A glutamate near the C-terminus of the copper chaperone PCu(A)C from Actinomycetes sits where both chains of a designed antibody Fv meet this target. All the structures and binding effects described here come from computation, not experiment.

Target sequence: MAVPVTTDITPVEKSYWIRWLPNALPAAGYVTLKNSSGQSFDVSKIKSPDYQSVTIYETVVDEESSKMVKLDKFTIPAEGEFVFTPGKHHLKLEKPTRLLTPGDIAQIIFFLSDGKVFKINMPIRTSPELY

Starting Fv: VH: QVQLVQSGAEVKKPGASVKVSCKASGYTFTNYFIHWVRQAPGQGLEWMGYIFPKVGLIKYHQNFKDRVTMTRDTSISTAYMELSRLRSDDTAVYYCARGGSIYDLNNILFYWGQGTTVTVSS VL: DIVMSQSPSSLSASVGDRVTITCKSSQSLYNSDWKRNYLAWYQQKPGKSPKLLIYWASNLKSGVPDRFSGSGSGTDFTLTISSLQPEDFATYYCQQSYSGLTFGQGTKLEIK

Predicted structure:
């Protein structure tokens, strides 16, 4: 049973990677998703063969703190982009299904509201602020 | 809202140890770095290291690596810094400071404790 | 360690003056993955703990008056106070967080 792969969503070059964190801390996924179509897409389900749990977070900074807020979904606007980048949004990647270290590749699968999927292989890299 | 309250001033002799506490409130203690920074009288700020309380991830500045121990007790939202084999040039105000989360803004010191004066004299 | 050099070490200025403090790092603080300069500015008044003013070189922390601004990239950074107020009498520190943390030696600002 093959789920159709979208041709409407593409990743921005050099925008995608997974931030590895030590001590088995959850990793963070980043990517900028471009939508070339005239139709917006909602994404409420994201899976990976390499992580048992993938959740969407927004960073909210106010005068007293920096908070991560879980989102149930996000929208890729028609003829637009949605950005996962430090300080805005990230994917929280938990419970790896195998040993994953910097230099490895993990796949993330986005389920679009039109019934199609976008798949991407993301390189795993160290966190620059920790080293 | 976010508050870091440190233990009181200490007077110590050379060769002793001191343990400074930093009790956090107003946020989820385990999700943010706690840094330790000291300031000798009339001098600038000197970073000593950090702890990430959720898992006890630690980095010490090389100048303190042999003498500093950073710990935490997550049940009471408290971080600790212990400095051993004290010398007179360890006389300083010792601050704890909270950074951002491990995912964003870590190593930026958004909130600071009131400071703990440690005096080392013979 | 990345060395942070501030200039000047001290200065005197009058209320209403534009004040500029510079900070140089011994290596670039620009991170190409995050597209940010890991430079912050702190204010410290006598007997008080430091307060964050600016992070990522130019981002004003919420609640900080807009007369404060930060600029620069790579190795050269500037804190500007556009119209000095009496409450701005303090010592100012820059701080890198690119690799570990290092503070500049401080700039003492005195009001005439």
């Amino acid at each position: 049973m093959a789920v159709p792969v979208t041709t409407d969503i593409t990743p921005v070059e050099k925008s995608y990677w997974i931030r590895w964190l030590p001590n088995a801390l959850p990793a963070a996924g980043y990517v900028t998703l471009k939508n070339s179509s005239g139709q917006s897409f909602d994404v409420s389900k994201i899976k990976s063969p390499d992580y048992q749990s993938v959740t969407i977070y927004e960073t909210v900074v106010d005068e007293e703190s920096s908070k991560m807020v879980k989102l149930d979904k996000f929208t890729i606007p028609a003829e637009g982009e949605f950005v996962f980048t430090p300080g805005k949004h990230h994917l929280k990647l938990e419970k790896p299904t195998r040993l994953l270290t910097p230099g490895d590749i993990a796949q993330i699968i986005f389920f679009l509201s039109d019934g199609k999927v976008f798949k991407i292989n993301m390189p795993i890299r160290t966190s620059p602020e920790l080293y | 809202q976010v508050q870091l309250v440190q233990s009181g001033a200490e007077v110590k002799k050379p060769g002793a140890s001191v343990k400074v506490s930093c009790k956090a409130s107003g946020y989820t203690f385990t999700n943010y770095f706690i840094h330790w920074v000291r300031q000798a009288p009339g001098q600038g700020l000197e970073w000593m290291g950090y702890i990430f309380p959720k898992v006890g991830l630690i980095k010490y500045h090389q100048n303190f690596k042999d003498r500093v121990t950073m710990t935490r007790d997550t049940s009471i939202s408290t971080a600790y810094m212990e400095l051993s084999r004290l010398r007179s040039d360890d006389t300083a105000v010792y601050y704890c400071a909270r950074g951002g989360s491990i995912y964003d803004l870590n190593n930026i010191l958004f909130y600071w404790g009131q400071g703990t004066t440690v005096t080392v004299s013979s | 360690d990345i060395v942070m050099s501030q200039s000047p070490s001290s200065l005197s200025a009058s209320v209403g003056d534009r004040v500029t403090i510079t900070c140089k790092s011994s290596q670039s603080l620009y991170n190409s993955d995050w597209k940010r300069n890991y430079l912050a500015w702190y204010q410290q008044k006598p007997g008080k703990s430091p307060k964050l003013l600016i992070y990522w070189a130019s981002n004003l922390k919420s609640g900080v008056p807009d007369r404060f601004s930060g600029s620069g990239s790579g190795t050269d950074f500037t804190l500007t106070i556009s119209s000095l107020q009496p409450e701005d009498f303090a010592t100012y520190y820059c701080q890198q967080s690119y690799s570990g943390l290092t503070f500049g030696q401080g700039t003492k600002l005195e009001i005439k």

Numbering runs sequentially along each chain. Binder residues are marked heavy or light, and all others belong to the target, including that glutamate, Glu129. Each mutant is built on and compared with the template, the best design so far.

The first mutant pairs light W34Y with light Y38L in CDR-L1. Light Trp34 lies against Trp17, Arg19, Pro86, Pro128 and Glu129, while light Tyr38 hydrogen-bonds to Glu129. Carrying both mutations, the binder is predicted to bind better, and it becomes the template. Light Tyr34 hydrogen-bonds to Arg19 and Glu129, and light Leu38 has no lasting contact. The new tyrosine may combine aromatic packing with the old one's polar role, though neither mutation is tested alone.

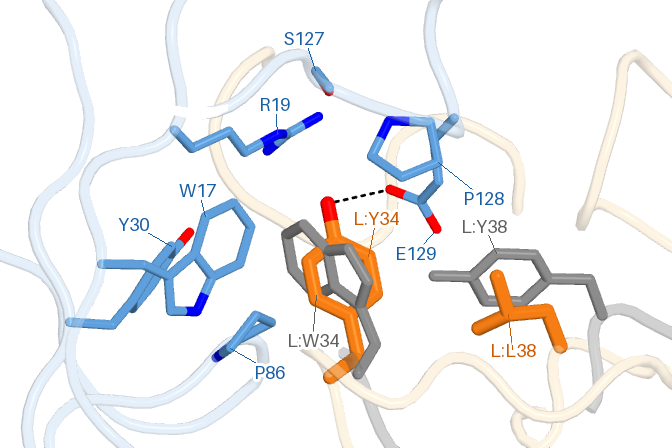
Light W34Y and Y38L near Trp17, Arg19 and Glu129, with old side chains gray, new ones orange and target residues blue. Here and below, any dashes link polar atoms that lie close in one sampled model; the text goes by what most predictions agree on, which may be fewer bonds.

Heavy S101L, I102S and N106I alter CDR-H3. Heavy Ser101 touches Met68, heavy Ile102 meets Arg19, Leu21, Leu25 and Leu130, and heavy Asn106 contacts Arg19 and Glu129. Modelled with the target, this mutant is seemingly a stronger binder, and all three mutations are kept. Heavy Leu101 spreads across Thr59, Ser66, Lys67 and Met68, heavy Ser102 grazes Met68, and heavy Ile106 bonds to Glu129 through its backbone. The leucine's wider coverage may help offset the packing lost next door.

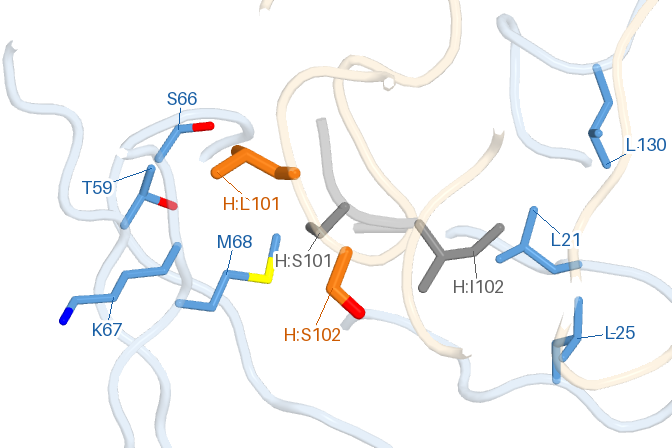
Heavy S101L and I102S with Leu21, Leu25, Thr59 and Met68.

Heavy N107H replaces an asparagine bonded to the Glu129 backbone, and light D33P replaces an aspartate that touches Trp17 and forms a salt bridge with Arg125. With these applied, predicted binding is reduced. The histidine still bonds to Glu129, but heavy residues 105 and 106 lose their backbone bonds to it. The proline contacts Trp17 and Arg125 without a charge. Either loss could be responsible.

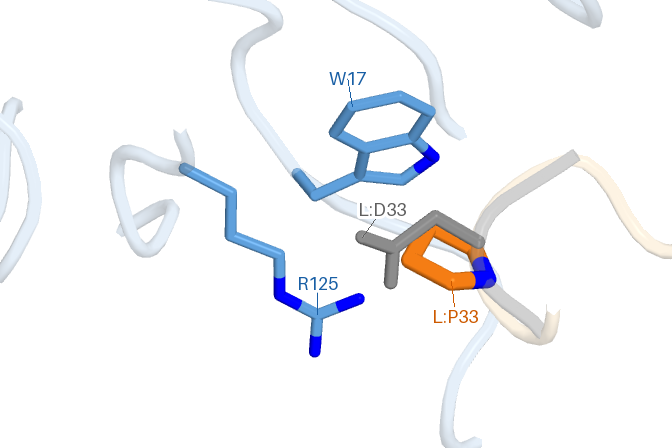
Light D33P with Trp17 and Arg125.

Light G100P changes a CDR-L3 glycine that only brushes Tyr131. It leaves the computed hold on the target tighter, and joins the template. The proline has no stable target contact, but elsewhere heavy Tyr50 gains packing with Leu130 and heavy Tyr103 with Arg19, while some backbone bonds are lost. Because proline restricts the backbone, the benefit may come indirectly from a stiffer loop.

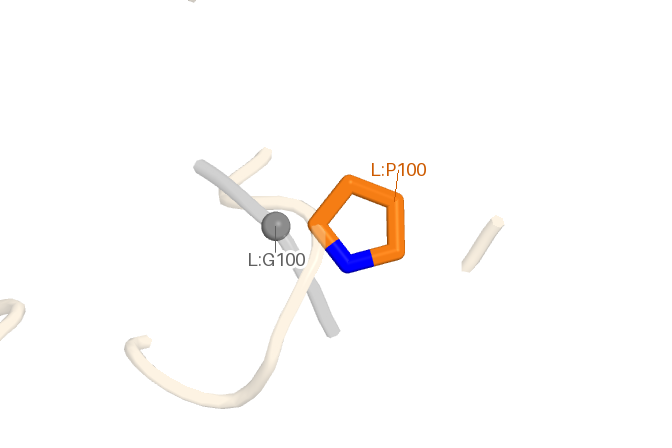
Light G100P, with no target residue near enough to draw.

Heavy N107F removes an asparagine that bonds to Glu129 through both side chain and backbone. Bearing this substitution, the binder is expected to bind less strongly. Phenylalanine rests against Glu129 without those bonds, and heavy Ile106 loses its grip on the same residue. A large nonpolar ring seems to disturb this close polar fit.

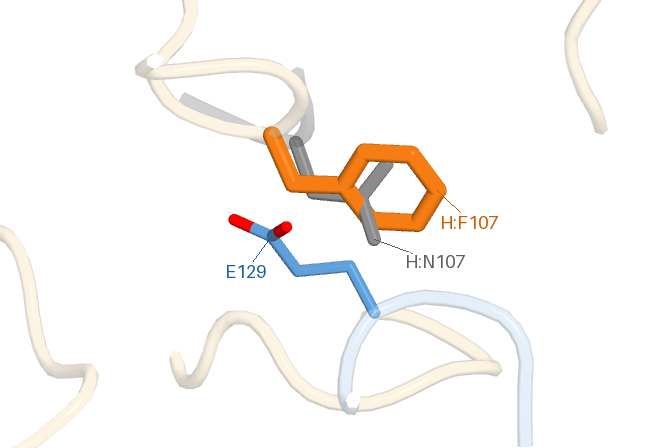
Heavy N107F beside Glu129.

Light S97R puts a positive charge where a CDR-L3 serine scarcely reaches Glu129. With it, the modelled binder may well bind less avidly. The arginine does form a salt bridge with Glu129, but light Tyr34 loses its packing there, as do heavy Leu101 at Met68 and heavy Tyr103 at Arg19. Making room for the charge pair apparently costs more than it returns.

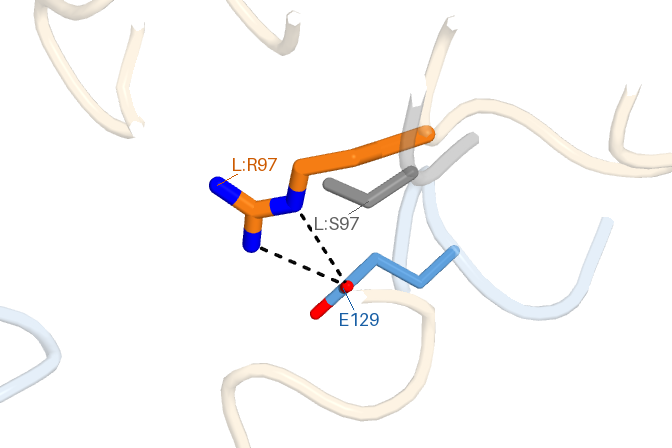
Light S97R beside Glu129.

Heavy K54F comes with light L38V and Y98R. Heavy Lys54 skims Leu25, while light Leu38 and light Tyr98 both lean on Pro128. Carrying the three mutations, the binder is predicted to bind far worse than the template. No reliable bound arrangement emerges, so contacts cannot explain the drop or assign it to one mutation.

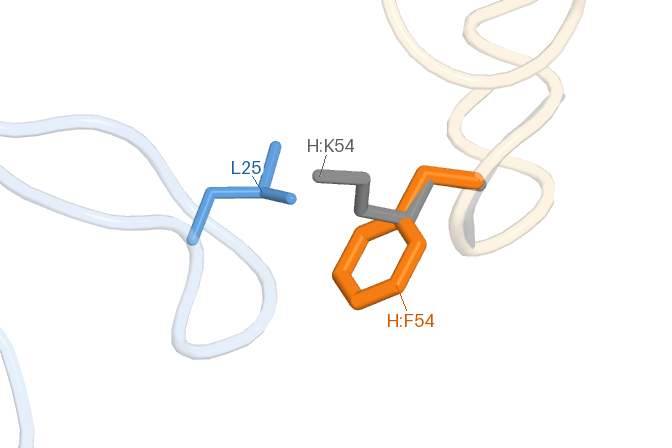
Heavy K54F near Leu25, with the mutant laid onto the earlier design's pose.

Heavy L101S and S102I restore two starting residues, alongside heavy N107R. In the template, heavy Leu101 covers Thr59 and Ser66 through Met68, heavy Ser102 grazes Met68, and heavy Asn107 bonds to Glu129. The modelled mutant is seemingly a weaker binder. Heavy Ile102 regains Leu21 and Leu25, and heavy Arg107 bonds to the backbones of Glu129 and Tyr131. However, heavy Ser101 touches only Met68, and heavy Phe33 and Tyr50 leave Leu130. The lost packing plausibly outweighs the gains.

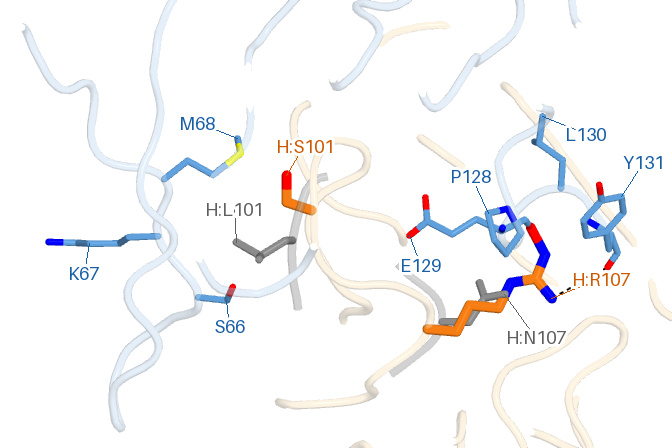
Heavy N107R and L101S with Met68, Glu129, Leu130 and Tyr131.

Heavy D104F is combined with light Y55H and S99G. Heavy Asp104 touches Pro86 and bonds to the Gly87 backbone, light Ser99 touches Leu130, and light Tyr55, in the framework, has no regular contact. With these applied, computed binding is greatly reduced. Heavy Phe104 meets Thr59, Met68, Pro86 and Gly87 but lacks the hydrogen bond, and Leu130 loses packing from both chains. Both losses may matter, although the mutations cannot be separated.

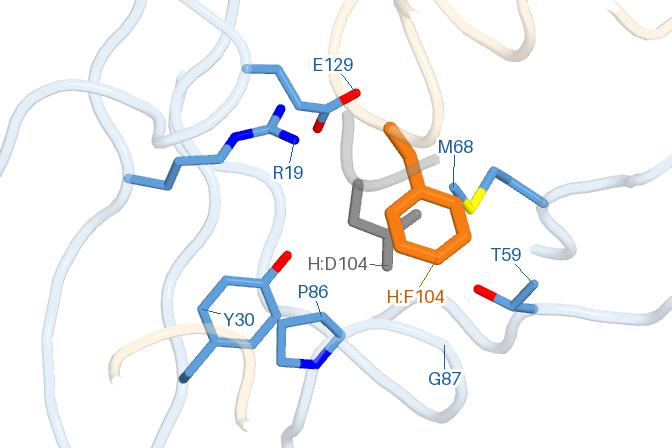
Heavy D104F with Thr59, Met68, Pro86 and Gly87.

Heavy Y32F and N107R change residues that bond to the backbones of Ser66 and Glu129, respectively. The pair leaves the predicted hold looser than the template's. Heavy Phe32, lacking the hydroxyl, hardly reaches Ser66, and the arginine bonds to Tyr131 instead. Leu130 again loses heavy Phe33 and Tyr50, which suggests that arginine here unsettles the target's tail.

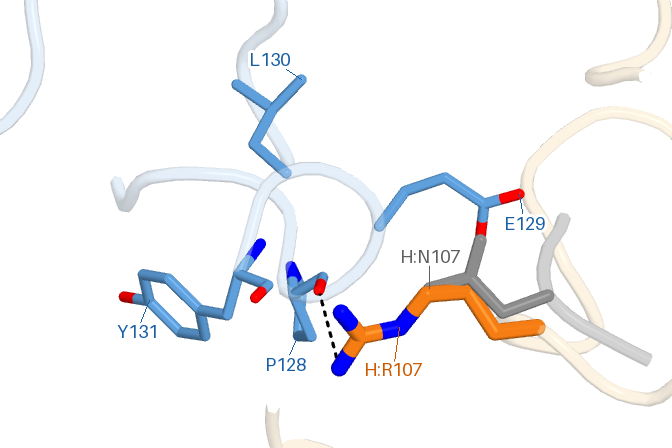
Heavy N107R with Pro128, Glu129, Leu130 and Tyr131.

Heavy Y50L shrinks a residue lying against Leu130, and light R36G removes a side chain at the fringe of Thr85, Pro86 and Lys88. Bearing both, the binder is expected to bind less strongly. Heavy Leu50 still meets Leu130 and light Gly36 makes no lasting contact, while heavy Tyr103 slips off Leu21 and light Asn31 off Pro128. These shifts do not single out a cause.

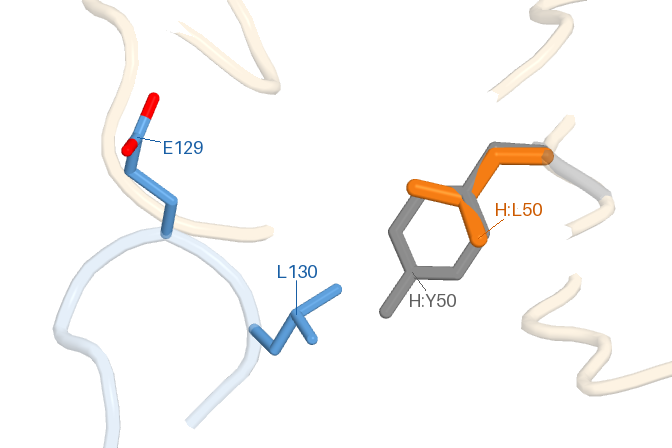
Heavy Y50L with Glu129 and Leu130.

Heavy L105F enlarges a CDR-H3 leucine that only just reaches Glu129. With it, the modelled binder may well bind more avidly, and this mutant becomes the template. The ring settles against Gly87, although heavy Tyr32 loses its bond to Ser66. Glycine leaves its backbone exposed, which probably offers a good surface for a flat ring.

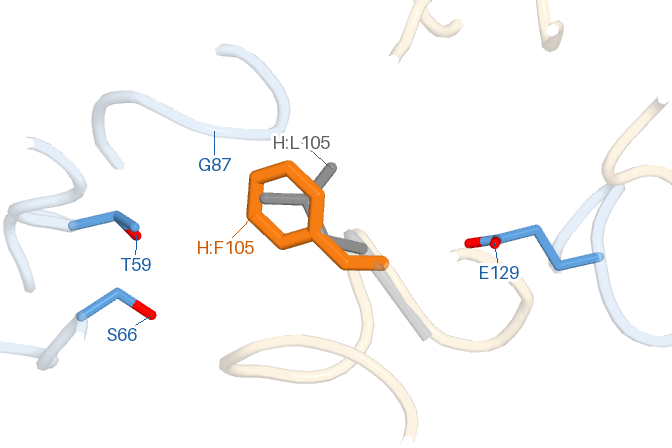
Heavy L105F with Thr59, Ser66, Gly87 and Glu129.

Heavy I106Y accompanies light D33Y and Y55F. Heavy Ile106 contacts Glu129 and Leu130, light Asp33 touches Trp17 and pairs with Arg125, and light Tyr55 brushes Val61. Carrying these mutations, the binder is predicted to bind far worse. Heavy Tyr106 reaches Arg19 and Leu21, while heavy Tyr103 loses Leu21. Light Tyr33 trades the salt bridge for a hydrogen bond. Crowding in CDR-H3 and the missing charge are both plausible causes.

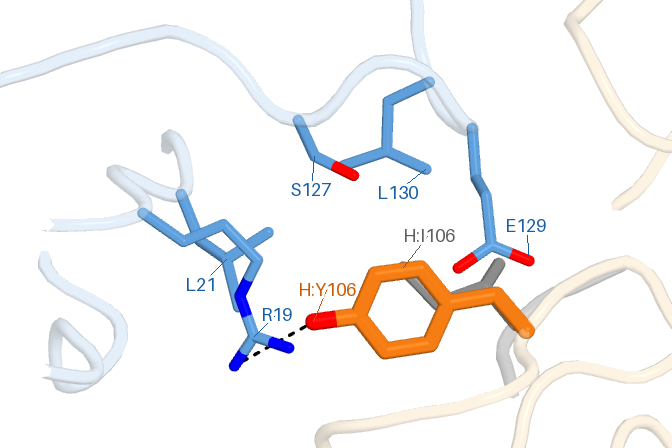
Heavy I106Y with Arg19, Leu21, Glu129 and Leu130.

Light D33I and S62R replace the partner of Arg125 and a CDR-L2 serine beside Asp62 and Glu63. Modelled in the complex, this mutant is seemingly a much weaker binder. Light Ile33 touches Trp17 and Arg125, and light Arg62 touches the acidic pair, but neither forms a salt bridge. Light Tyr34 also loses its bond to Glu129. Removing the aspartate may loosen CDR-L1, though the arginine could contribute.

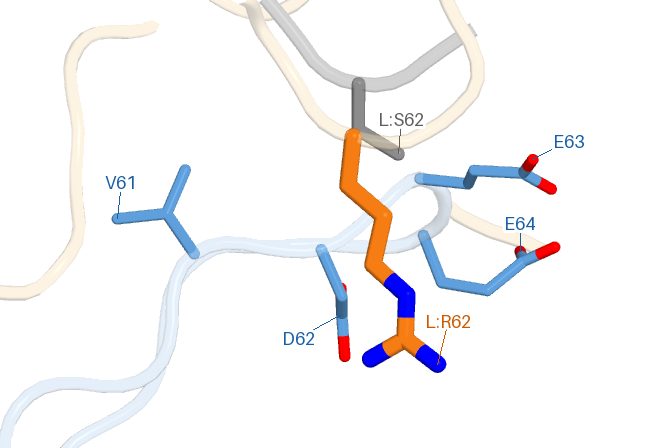
Light S62R with Val61, Asp62, Glu63 and Glu64.

Heavy I106M changes the isoleucine at Glu129 and Leu130, and light S62P changes the serine at Asp62 and Glu63. With both applied, predicted binding is roughly maintained, and the template stays. Methionine keeps the packing without the backbone bond, proline additionally reaches Val61, and Leu130 loses other partners. Gains and losses may cancel.

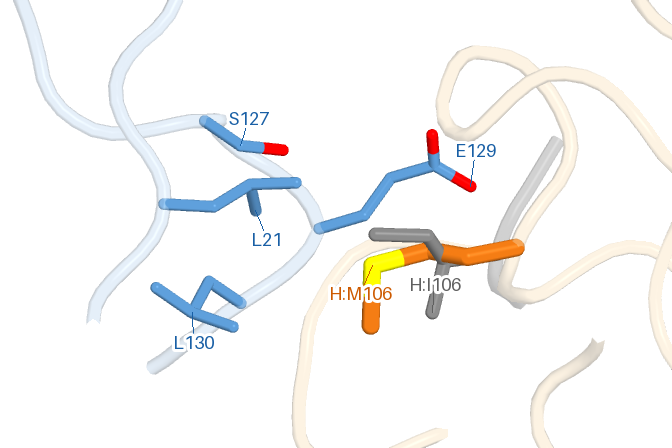
Heavy I106M with Leu21, Ser127, Glu129 and Leu130.

Heavy L101F replaces the leucine lying along Ser66, Lys67 and Met68. It leaves the computed hold about as it was and is not carried forward. The ring contacts Thr59 and Ser66 instead, so this patch seems to accept either large hydrophobic side chain.

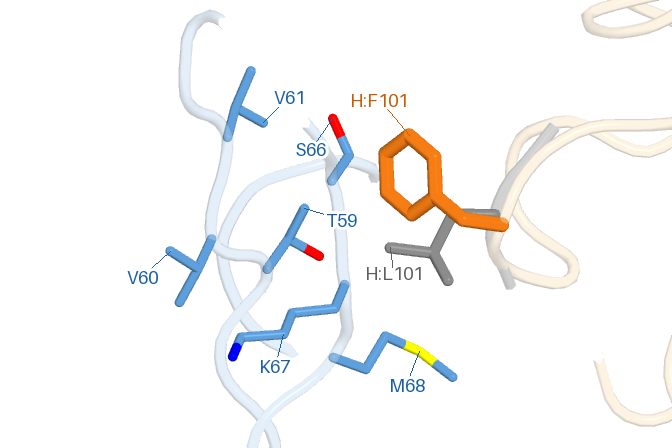
Heavy L101F with Thr59, Ser66, Lys67 and Met68.

Heavy N107Y replaces the asparagine hydrogen-bonded to Glu129. Bearing it, the binder is expected to bind less strongly. Tyrosine keeps the packing and the bond from its own backbone, but the side-chain bond disappears, as does the bond from light Tyr34 to Glu129. The position again appears to suit a compact amide.

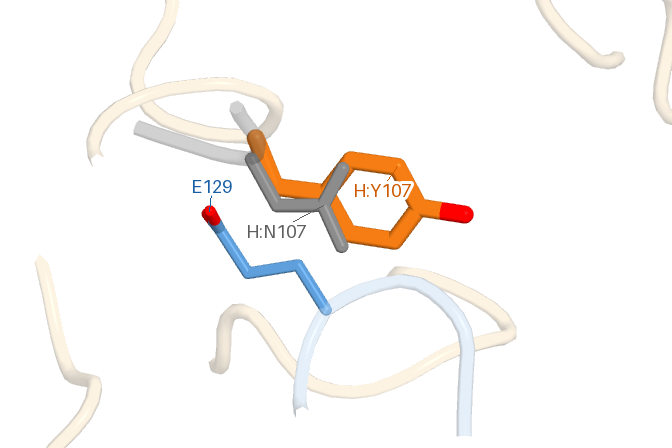
Heavy N107Y beside Glu129.

The best design overall carries heavy S101L, I102S, L105F and N106I with light W34Y, Y38L and G100P. It is predicted to bind far better than the starting Fv, and its interface is modelled with confidence.

Final Fv: VH: QVQLVQSGAEVKKPGASVKVSCKASGYTFTNYFIHWVRQAPGQGLEWMGYIFPKVGLIKYHQNFKDRVTMTRDTSISTAYMELSRLRSDDTAVYYCARGGLSYDFINILFYWGQGTTVTVSS VL: DIVMSQSPSSLSASVGDRVTITCKSSQSLYNSDYKRNLLAWYQQKPGKSPKLLIYWASNLKSGVPDRFSGSGSGTDFTLTISSLQPEDFATYYCQQSYSPLTFGQGTKLEIK

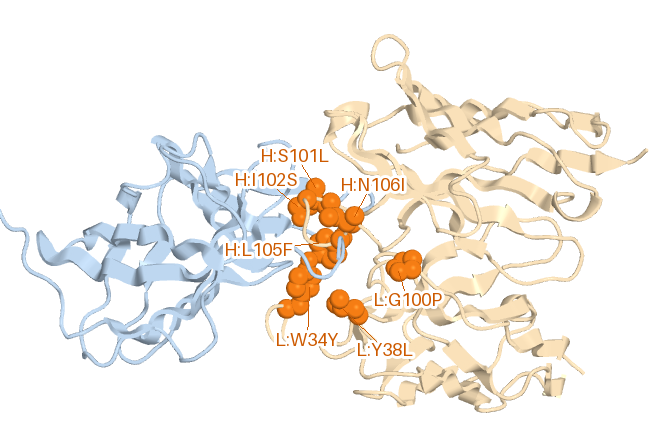
The whole final complex, with the target pale blue, the binder pale orange and side chains that differ from the start as orange spheres.

The predictions favor a binder that encloses the target's C-terminal tail. Glu129 takes hydrogen bonds from light Tyr34, heavy Asn107 and the backbone of heavy Ile106. Beside it, Pro128 rests on light Tyr34, Leu38 and Tyr98, and Leu130 on heavy Phe33, Tyr50 and Ile106. In CDR-H3, the models prefer a large hydrophobic residue at heavy 101 and a phenylalanine at heavy 105 against Gly87. Proline at light 100 helps without a direct contact.

Aspartates also appear worth keeping at light 33, opposite Arg125, and at heavy 104, which in the final model pairs with Arg19 and bonds to Tyr30 and Gly87. Their replacements, however, are seen only alongside other mutations. The predictions argue against bulkier residues at heavy 107, against reaching for Glu129 with an arginine at light 97, and more broadly against new contacts that displace the packing and hydrogen bonds already around the tail.